Designing a minibinder against a Bacteroidales TIR domain protein

The target is a Toll/interleukin-1 receptor (TIR) domain-containing protein from Bacteroidales, and the sequence used may be just one domain of it.

Target sequence: MPNPDIPIDDKANPNPDEMDHQVFISYSRKDSEAVRPICGILNELNVKYWIDIDGIYSGDNYKEIIGHAIKETDLVLFVSSVNSNSSKNVTKEIGLADKYGKTIIPVRLDNSPYNPKIDYDLNSIDCIDISGGNPEMYEKLRKTVRARLVISCSSTKK

Starting binder, 63 residues: MELSEEELVIILRVLSRMVHRMQQNGDFSEEYRRLLFLYYKYYPEYYKRREERRKRERKEKQQ

Predicted starting complex, target first:
Amino acid sequence: MPNPDIPIDDKANPNPDEMDHQVFISYSRKDSEAVRPICGILNELNVKYWIDIDGIYSGDNYKEIIGHAIKETDLVLFVSSVNSNSSKNVTKEIGLADKYGKTIIPVRLDNSPYNPKIDYDLNSIDCIDISGGNPEMYEKLRKTVRARLVISCSSTKK
Amino acid sequence: MELSEEELVIILRVLSRMVHRMQQNGDFSEEYRRLLFLYYKYYPEYYKRREERRKRERKEKQQ
Repeated sequence: MPNPDIPIDDKANPNPDEMDHQVFISYSRKDSEAVRPICGILNELNVKYWIDIDGIYSGDNYKEIIGHAIKETDLVLFVSSVNSNSSKNVTKEIGLADKYGKTIIPVRLDNSPYNPKIDYDLNSIDCIDISGGNPEMYEKLRKTVRARLVISCSSTKK
Repeated sequence: MELSEEELVIILRVLSRMVHRMQQNGDFSEEYRRLLFLYYKYYPEYYKRREERRKRERKEKQQ
């Protein structure tokens, strides 16, 4: 057996040039309270994620940055609500995720219809409905994220 | 004055690790937001240089 202290294959480690983030969370800033438990689940999974903290520097050119972040992630969580489905920025982020062939998991906060510009692409995708606050749906979210990221090796947290 | 790609990588890795650790701890304080802002400030330049370098390297290997 190879020595466990020596890396066997560089392919098991991320490319040094890549940012170490796995998930992009696309949401409306009006839904920030609902996003916190989603972040809690990602934290428990030891998943690195981008979350756009709107409001610190709104009006900056972060749209280009967010496009790059989506392109480099493995998974996009779309937090769907009446707010996000009426948001041009969120709708563009989902459109970019689809364009780049990214896996999108809709996480529903309410029963609002998807924005028409993304509706056709999303209706065939299973969603996770957390609108009722049901703990079982949050557990389904955890399982779905794990399965989609193929998290086979968790980093030891210090 | 201008940071090299290697210097940008070092800065971004440090910022990413700090941001990730704070996220793991549920720490979304003003300090977290300032670190995240710095990450967003440097990432586009790094990405641009990385893509330009990768394009040149692909051309050189194909010749």

The site spans a target strand carrying Tyr49, Trp50 and Ile51, a helical stretch from Glu64 to Glu72, and neighbouring loops and helices. The binder has two helices and initially cannot be placed on the target with confidence. All structures and all effects of swaps described here come from computation, not measurement. Each mutant is built on, and compared with, the best sequence so far, called the working design.

1. The first mutant combines Arg33→Asp, Tyr47→Glu and Arg54→Gln in binder helix 2, where no contacts can yet be assigned. It scores below the working design. Its placement is also uncertain, so contacts cannot explain the drop.

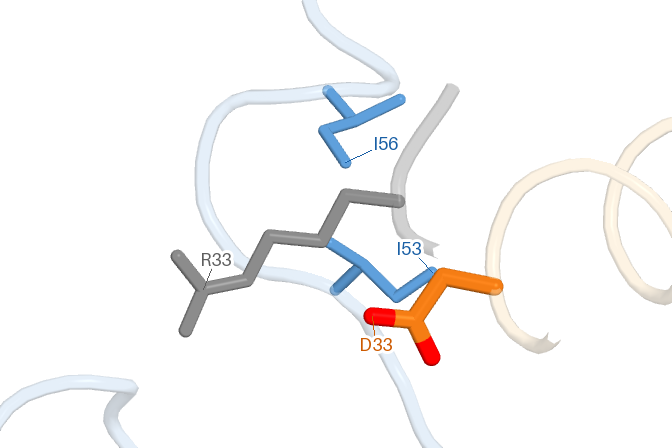
Binder swap Arg33→Asp near target Ile53 and Ile56, with the old side chain gray, the new one orange and target residues blue. Throughout, dashed lines are the polar contacts of just the one model drawn; the text follows the consensus of the predictions, so the two can differ.

2. Gln23→Val in helix 1 and Tyr40→Met in helix 2 remove polar groups whose partners are unknown. Predicted binding is weaker, and no dependable pose emerges to suggest why.

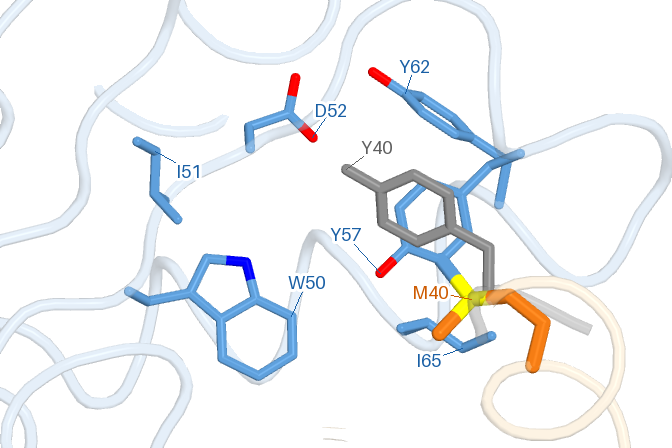
Tyr40→Met with target Trp50, Ile51, Tyr57 and Ile65.

3. Gln23→Leu, Phe37→Leu and Arg50→Tyr alter both helices, again without established contacts. This mutant also scores below the working design, for no identifiable structural reason.

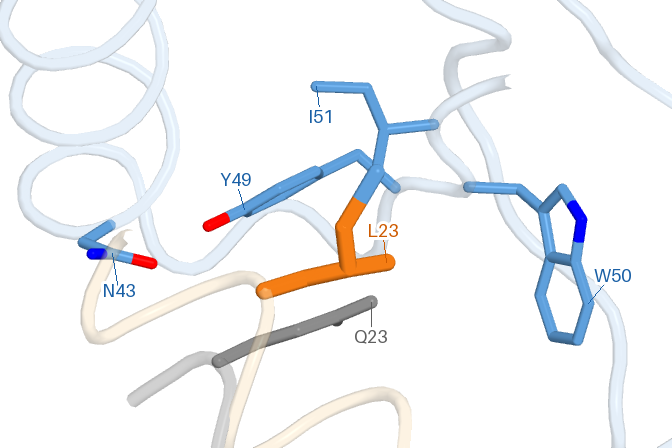
Gln23→Leu beside target Asn43 and Tyr49.

4. Glu5→Asn in helix 1 joins Leu36→Asn and Pro44→Ser in helix 2 of the still unplaced binder. The mutant is predicted to bind far more tightly and becomes the working design. Now Asn5 rests against target Ile8, Asn36 hydrogen-bonds to the backbone of target Ile51, and Ser44 contacts target Ile65 and hydrogen-bonds to target His68. Removing proline may regularize the helix, while asparagine offers hydrogen bonding that a leucine side chain lacks, but no swap can be credited alone.

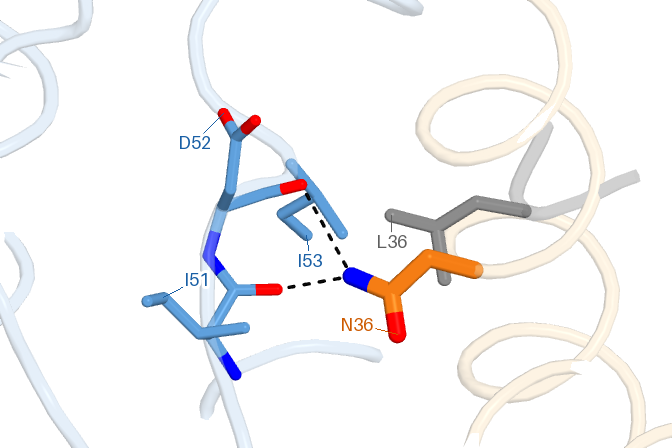
Leu36→Asn with target Ile51, Asp52 and Ile53.

5. Tyr40→Met comes with Ser44→Asp. Tyr40 lies among target Phe24, Trp50, Ile53, Ile65, Ile66 and Ala69 and hydrogen-bonds to the target's Ile51 backbone; Ser44 meets target Ile65 and His68. The pair is expected to reduce affinity sharply, and the pose becomes unreliable. Aspartate may be costly to bury beside target Ile65, though methionine could contribute too.

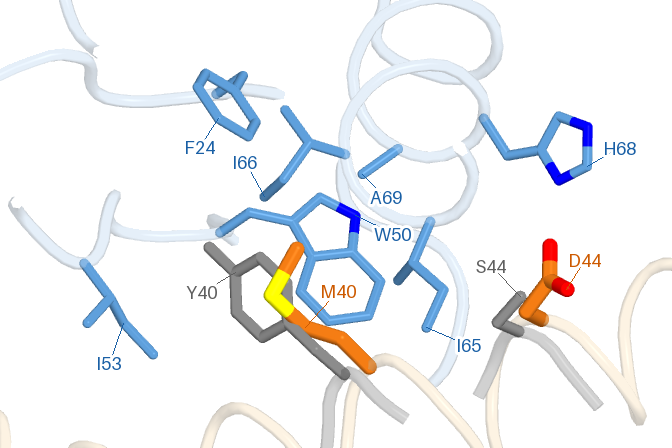
Tyr40→Met and Ser44→Asp with target Trp50, Ile65 and His68.

6. Next come Gln23→Trp, Phe28→Glu, Arg33→Trp and Asn36→Tyr. Gln23 touches target Tyr49, the loop residue Phe28 target Arg36 and Cys39, and Arg33 target Arg29 and Ile56, while Asn36 bonds to the target strand. The mutant scores far below the working design and has no trustworthy placement. The new rings may crowd the interface, and tyrosine probably cannot reproduce asparagine's short-reach hydrogen bond.

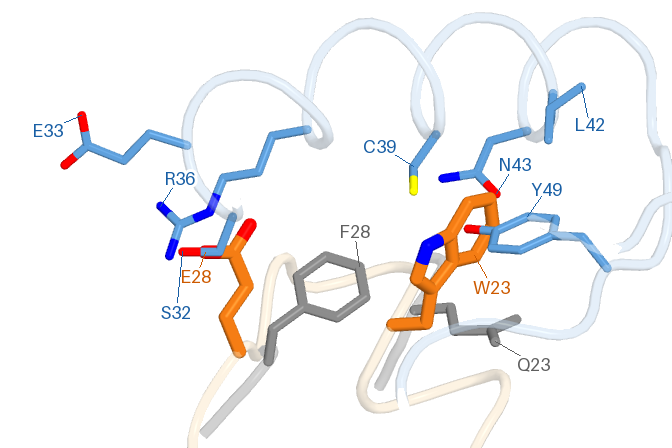
Gln23→Trp and Phe28→Glu, overlaid on the earlier pose, with target Arg36, Cys39 and Tyr49.

7. Phe37→Val, Lys41→Phe and Tyr43→Ala change the middle of helix 2. Phe37 contacts target Ile53, Ile56 and Tyr57, and Lys41 grazes target Ile65. Tyr43 lies against target Met19 and Trp50 and hydrogen-bonds to target Glu72. Predicted binding is much weaker, with no clear pose. Lost aromatic packing at binder positions 37 and 43 is a plausible cause.

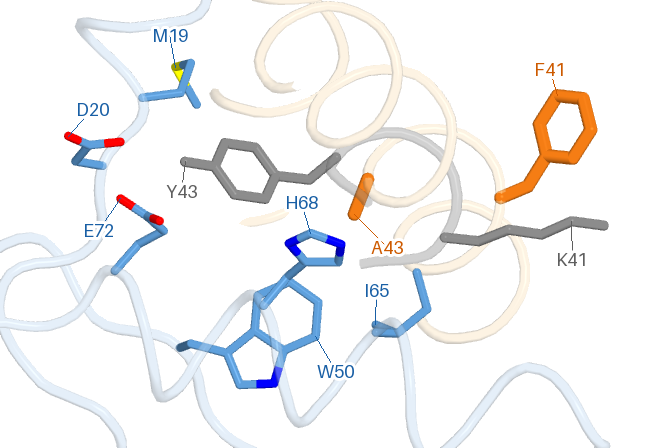
Tyr43→Ala and Lys41→Phe with target Met19, Trp50, Ile65 and Glu72.

8. Tyr46→Phe alters a ring touching target Ile8, and Lys48→Ile replaces a residue that contacts target His68 and forms a salt bridge with target Glu64. Predicted affinity is essentially unchanged, and the swaps are not kept. Phe46 reaches target Ile8 and Met19, while Ile48 retains target His68 without the bridge. Either the hydroxyl and bridge matter little, or gains offset losses.

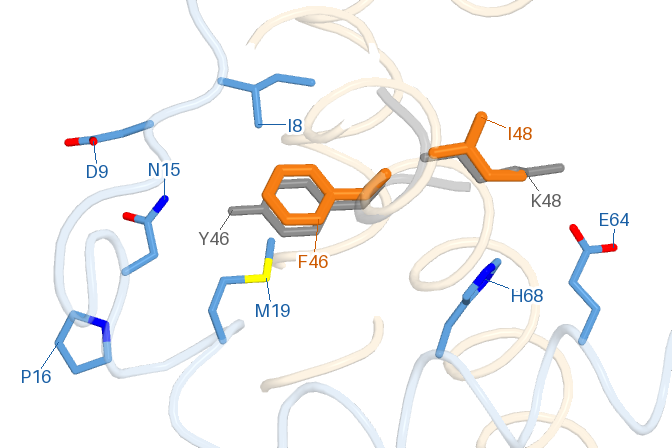
Tyr46→Phe and Lys48→Ile with target Ile8, Met19, Glu64 and His68.

9. Phe37→Tyr, at the ring facing target Ile53, Ile56 and Tyr57, accompanies Tyr40→Met and Ser44→Asp, both at residues touching target Ile65. The result scores far below the working design and cannot be docked reliably. The added hydroxyl evidently does not rescue the pair from mutant 5.

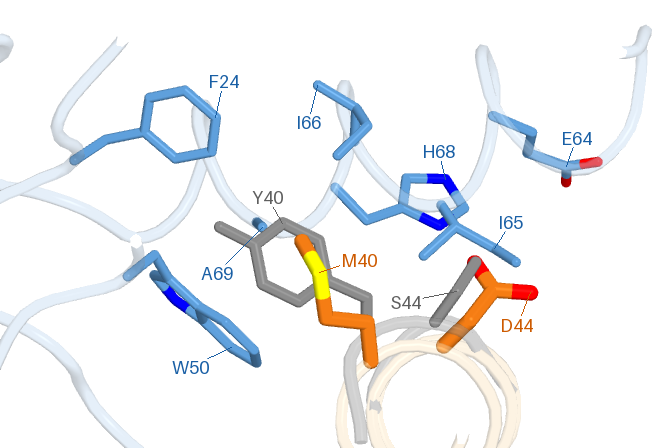
Tyr40→Met and Ser44→Asp with target Trp50, Glu64, Ile65 and His68.

10. His20→Arg changes a helix 1 residue lacking a consistent partner, and Tyr43→Phe removes the hydroxyl bonded to target Glu72. Together they are expected to enhance affinity, and both are carried forward. Phe43 keeps target Met19, Trp50 and Glu72 as neighbours and adds target His68 and Ala69, suggesting that the ring matters more than its hydroxyl. Arg20 sits near the like charge of target Lys48, which does not explain a gain. Elsewhere, binder Arg13 trades contact with target Pro14 for a salt bridge to target Glu18, and binder Gln24 leaves target Asn43.

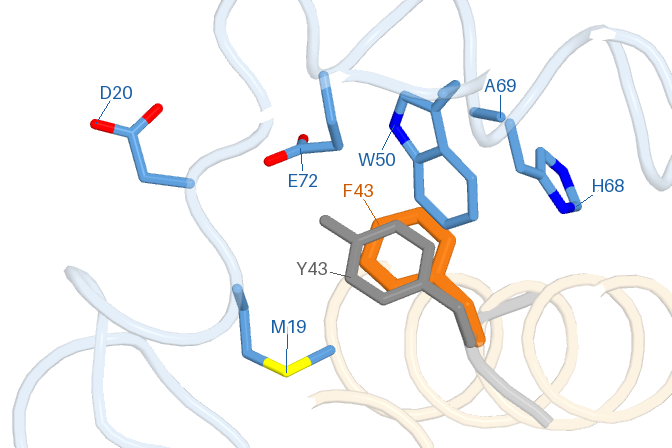
Tyr43→Phe with target Met19, Trp50, His68, Ala69 and Glu72.

11. The swaps are Arg33→Tyr, Tyr40→Asp and Arg49→Pro. Arg33 lies near target Arg29, Tyr40 covers the patch around target Trp50 and Ile53, and Arg49 touches target Ile8. This mutant is predicted to bind far more weakly, and its position is unresolved. A charge on a hydrophobic patch and a proline within a helix are both likely liabilities.

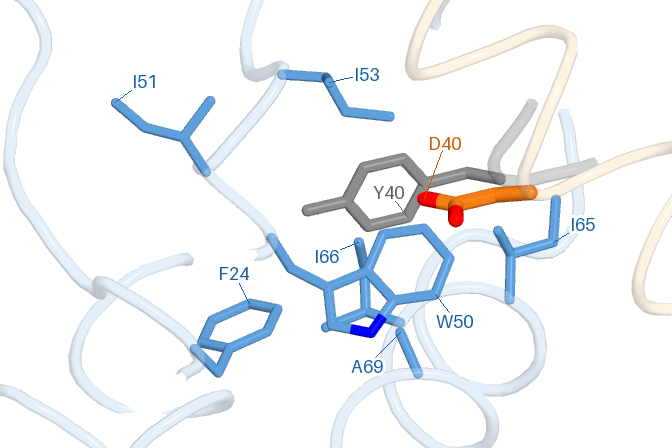
Tyr40→Asp, overlaid on the earlier pose, with target Trp50, Ile53 and Ile65.

12. Ser4→Ala and Glu6→Asp, at residues without lasting contacts, join Gln23→His and Phe37→Leu. Gln23 hydrogen-bonds to the backbone of target Tyr49 and, through its own backbone, to target Asn43; Phe37 only brushes target Tyr57. Predicted affinity falls steeply, leaving no reliable pose. Histidine may not match glutamine's bonding geometry, although the other swaps could share responsibility.

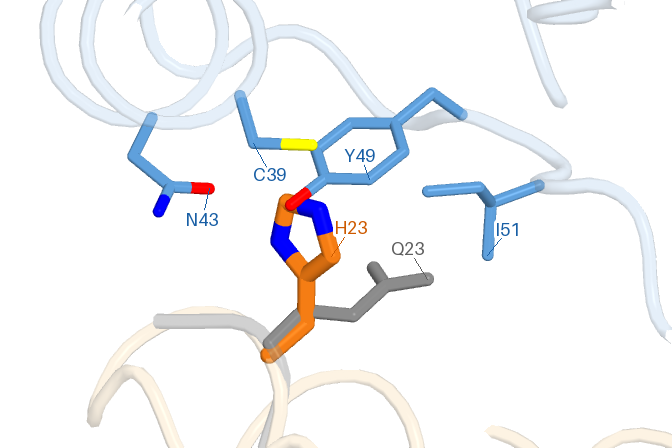
Gln23→His, overlaid on the earlier pose, with target Asn43 and Tyr49.

13. This mutant carries Glu7→Leu, Phe37→Trp, Tyr47→Glu and Arg53→Met. Glu7 and Phe37 skim target Asn3 and Tyr57, respectively. Tyr47 lies across target His68, Lys71 and Glu72, and Arg53 touches target Pro7 and pairs with target Asp9. The mutant scores far below the working design, with uncertain placement. Possible causes include an acid replacing a ring beside target Glu72 and the loss of the salt bridge.

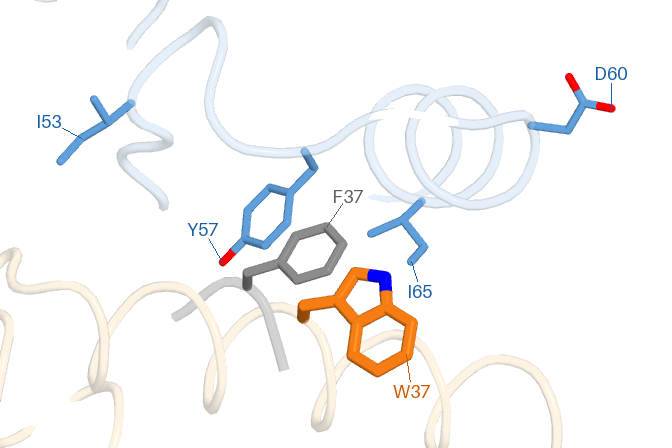
Phe37→Trp with target Ile53, Tyr57 and Ile65.

14. Arg17→Tyr, Phe28→His and Asn36→Arg come together. Arg17 forms a salt bridge with target Glu18, Phe28 lightly contacts target Cys39, Tyr49 and Ile51, and Asn36 bonds to the target's Ile51 backbone. Much weaker binding is predicted, and no pose can be trusted. Tyrosine cannot keep the bridge, and arginine may be too long for the space by the strand.

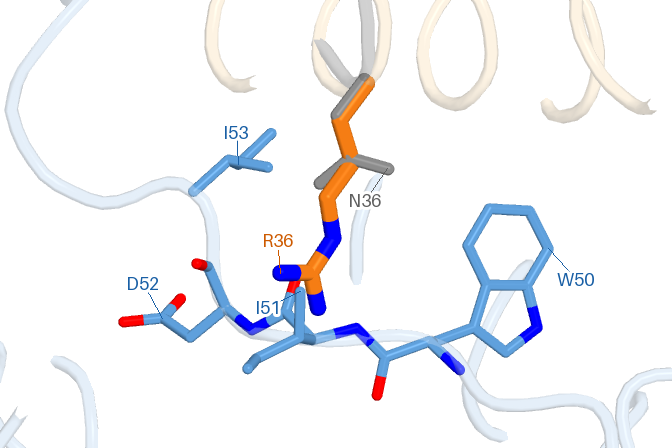
Asn36→Arg, overlaid on the earlier pose, with target Trp50, Ile51 and Asp52.

15. Leu12→Val accompanies Arg33→Glu, Phe37→Tyr and Tyr40→Leu. Leu12 touches target Met19, Arg33 faces target Arg29, Phe37 grazes target Tyr57, and Tyr40 covers the hydrophobic patch while bonding to the strand. The mutant scores above the working design and replaces it. Val12 keeps target Met19, Glu33 forms a salt bridge with target Arg29 and touches target Ile56, and Tyr37 settles against target Ile53 and Tyr57. Leu40 retains only target Trp50 and Ile53, so tyrosine's hydrogen bond appears dispensable here. Binder Lys41 gains target Ile65, while binder Val9 loses target Pro14. Turning repulsion into attraction plausibly helps, but that swap is not isolated, and an acid at position 33 did not suffice in the unplaced mutant 1.

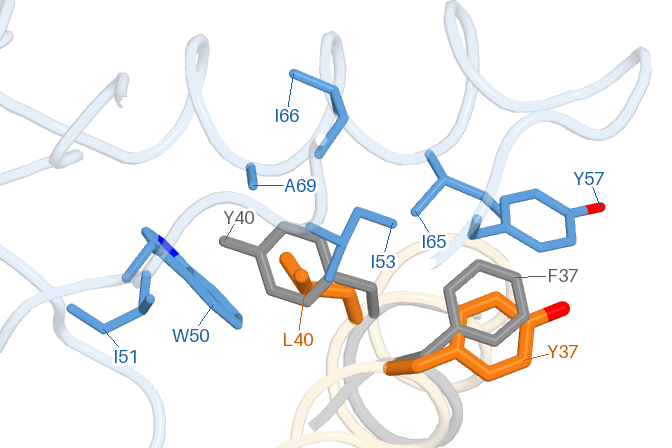
Tyr40→Leu and Phe37→Tyr with target Trp50, Ile53 and Tyr57.

16. Phe43→Lys replaces the ring against target Trp50 and Glu72, Arg49→Val shortens a side chain touching target Ile8, and Glu57→Asp changes one without a regular partner. These swaps are expected to reduce affinity greatly. Lys43 still touches target Trp50 and pairs with target Asp17, but the binder shifts: Asn5 and Val49 miss target Ile8, Val12 leaves target Met19, and Ser16 loses its bond to target Glu18. A new salt bridge apparently cannot repay these losses.

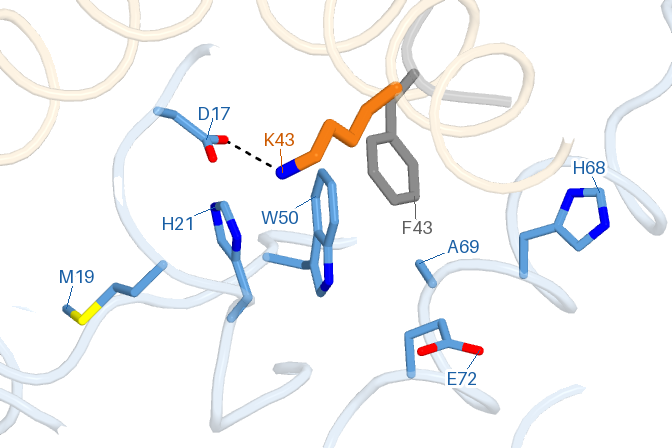
Phe43→Lys with target Asp17, Trp50 and Glu72.

17. Ser16→Arg, Phe43→Ala, Arg50→Tyr and Glu57→Leu are combined. Ser16 hydrogen-bonds to the backbone of target Glu18, Phe43 contacts target Trp50 and Glu72, Arg50 pairs with that same Glu72, and Glu57 has no persistent contact. The mutant is predicted to bind far more weakly and lacks a definite pose. Crowding at position 16, the missing ring at 43 and the lost salt bridge may all contribute.

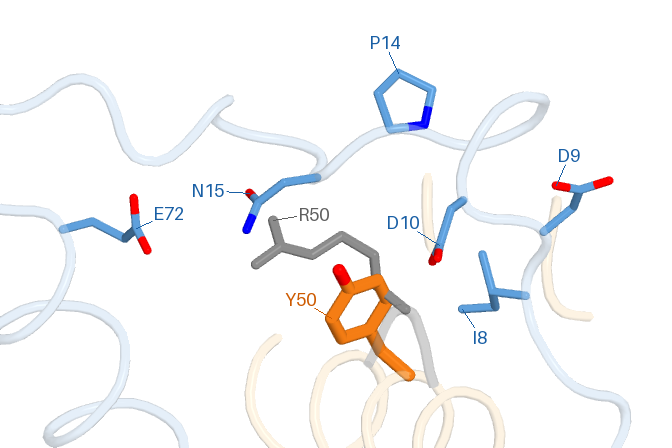
Arg50→Tyr with target Ile8, Asp9 and Glu72.

The best design overall is mutant 15, predicted to bind far more tightly than the start. It carries Glu5→Asn, Leu12→Val, His20→Arg, Arg33→Glu, Leu36→Asn, Phe37→Tyr, Tyr40→Leu, Tyr43→Phe and Pro44→Ser.

Final sequence: MELSNEELVIIVRVLSRMVRRMQQNGDFSEEYERLNYLYLKYFSEYYKRREERRKRERKEKQQ

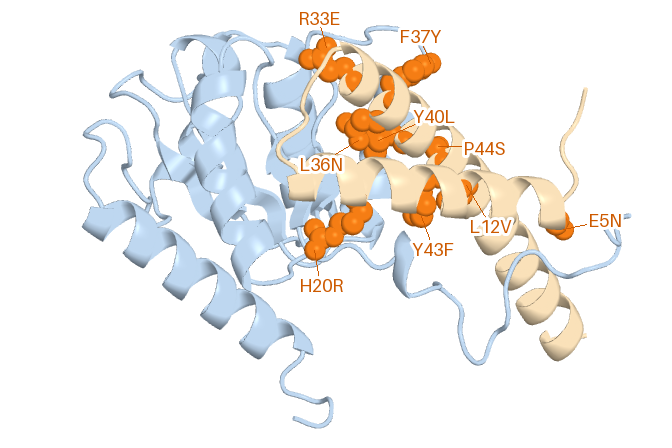
The final complex, with the target pale blue, the binder pale orange and side chains that differ from the start as orange spheres.

Because swaps always come in groups, preferences at single positions remain inferences. The predictions favor a nonpolar face on binder helix 2: leucine or tyrosine at 40 and an aromatic ring at 43 against target Trp50, flanked by Tyr37 on target Ile53 and Tyr57 and by Tyr47 along the target helix. They also favor neutral hydrogen bonders, with binder Ser16, Gln23 and Asn36 meeting the target backbone and Ser44 meeting target His68.

Around this core, the favored charges are complementary: binder Glu33 opposite target Arg29, and binder Arg17, Arg50 and Arg53 opposite target Glu18, Glu72 and Asp9, respectively. The predictions argue against proline in helix 2, bulky residues at 16 or 36, acids at 40, 44 or 47, and alanine or lysine at 43.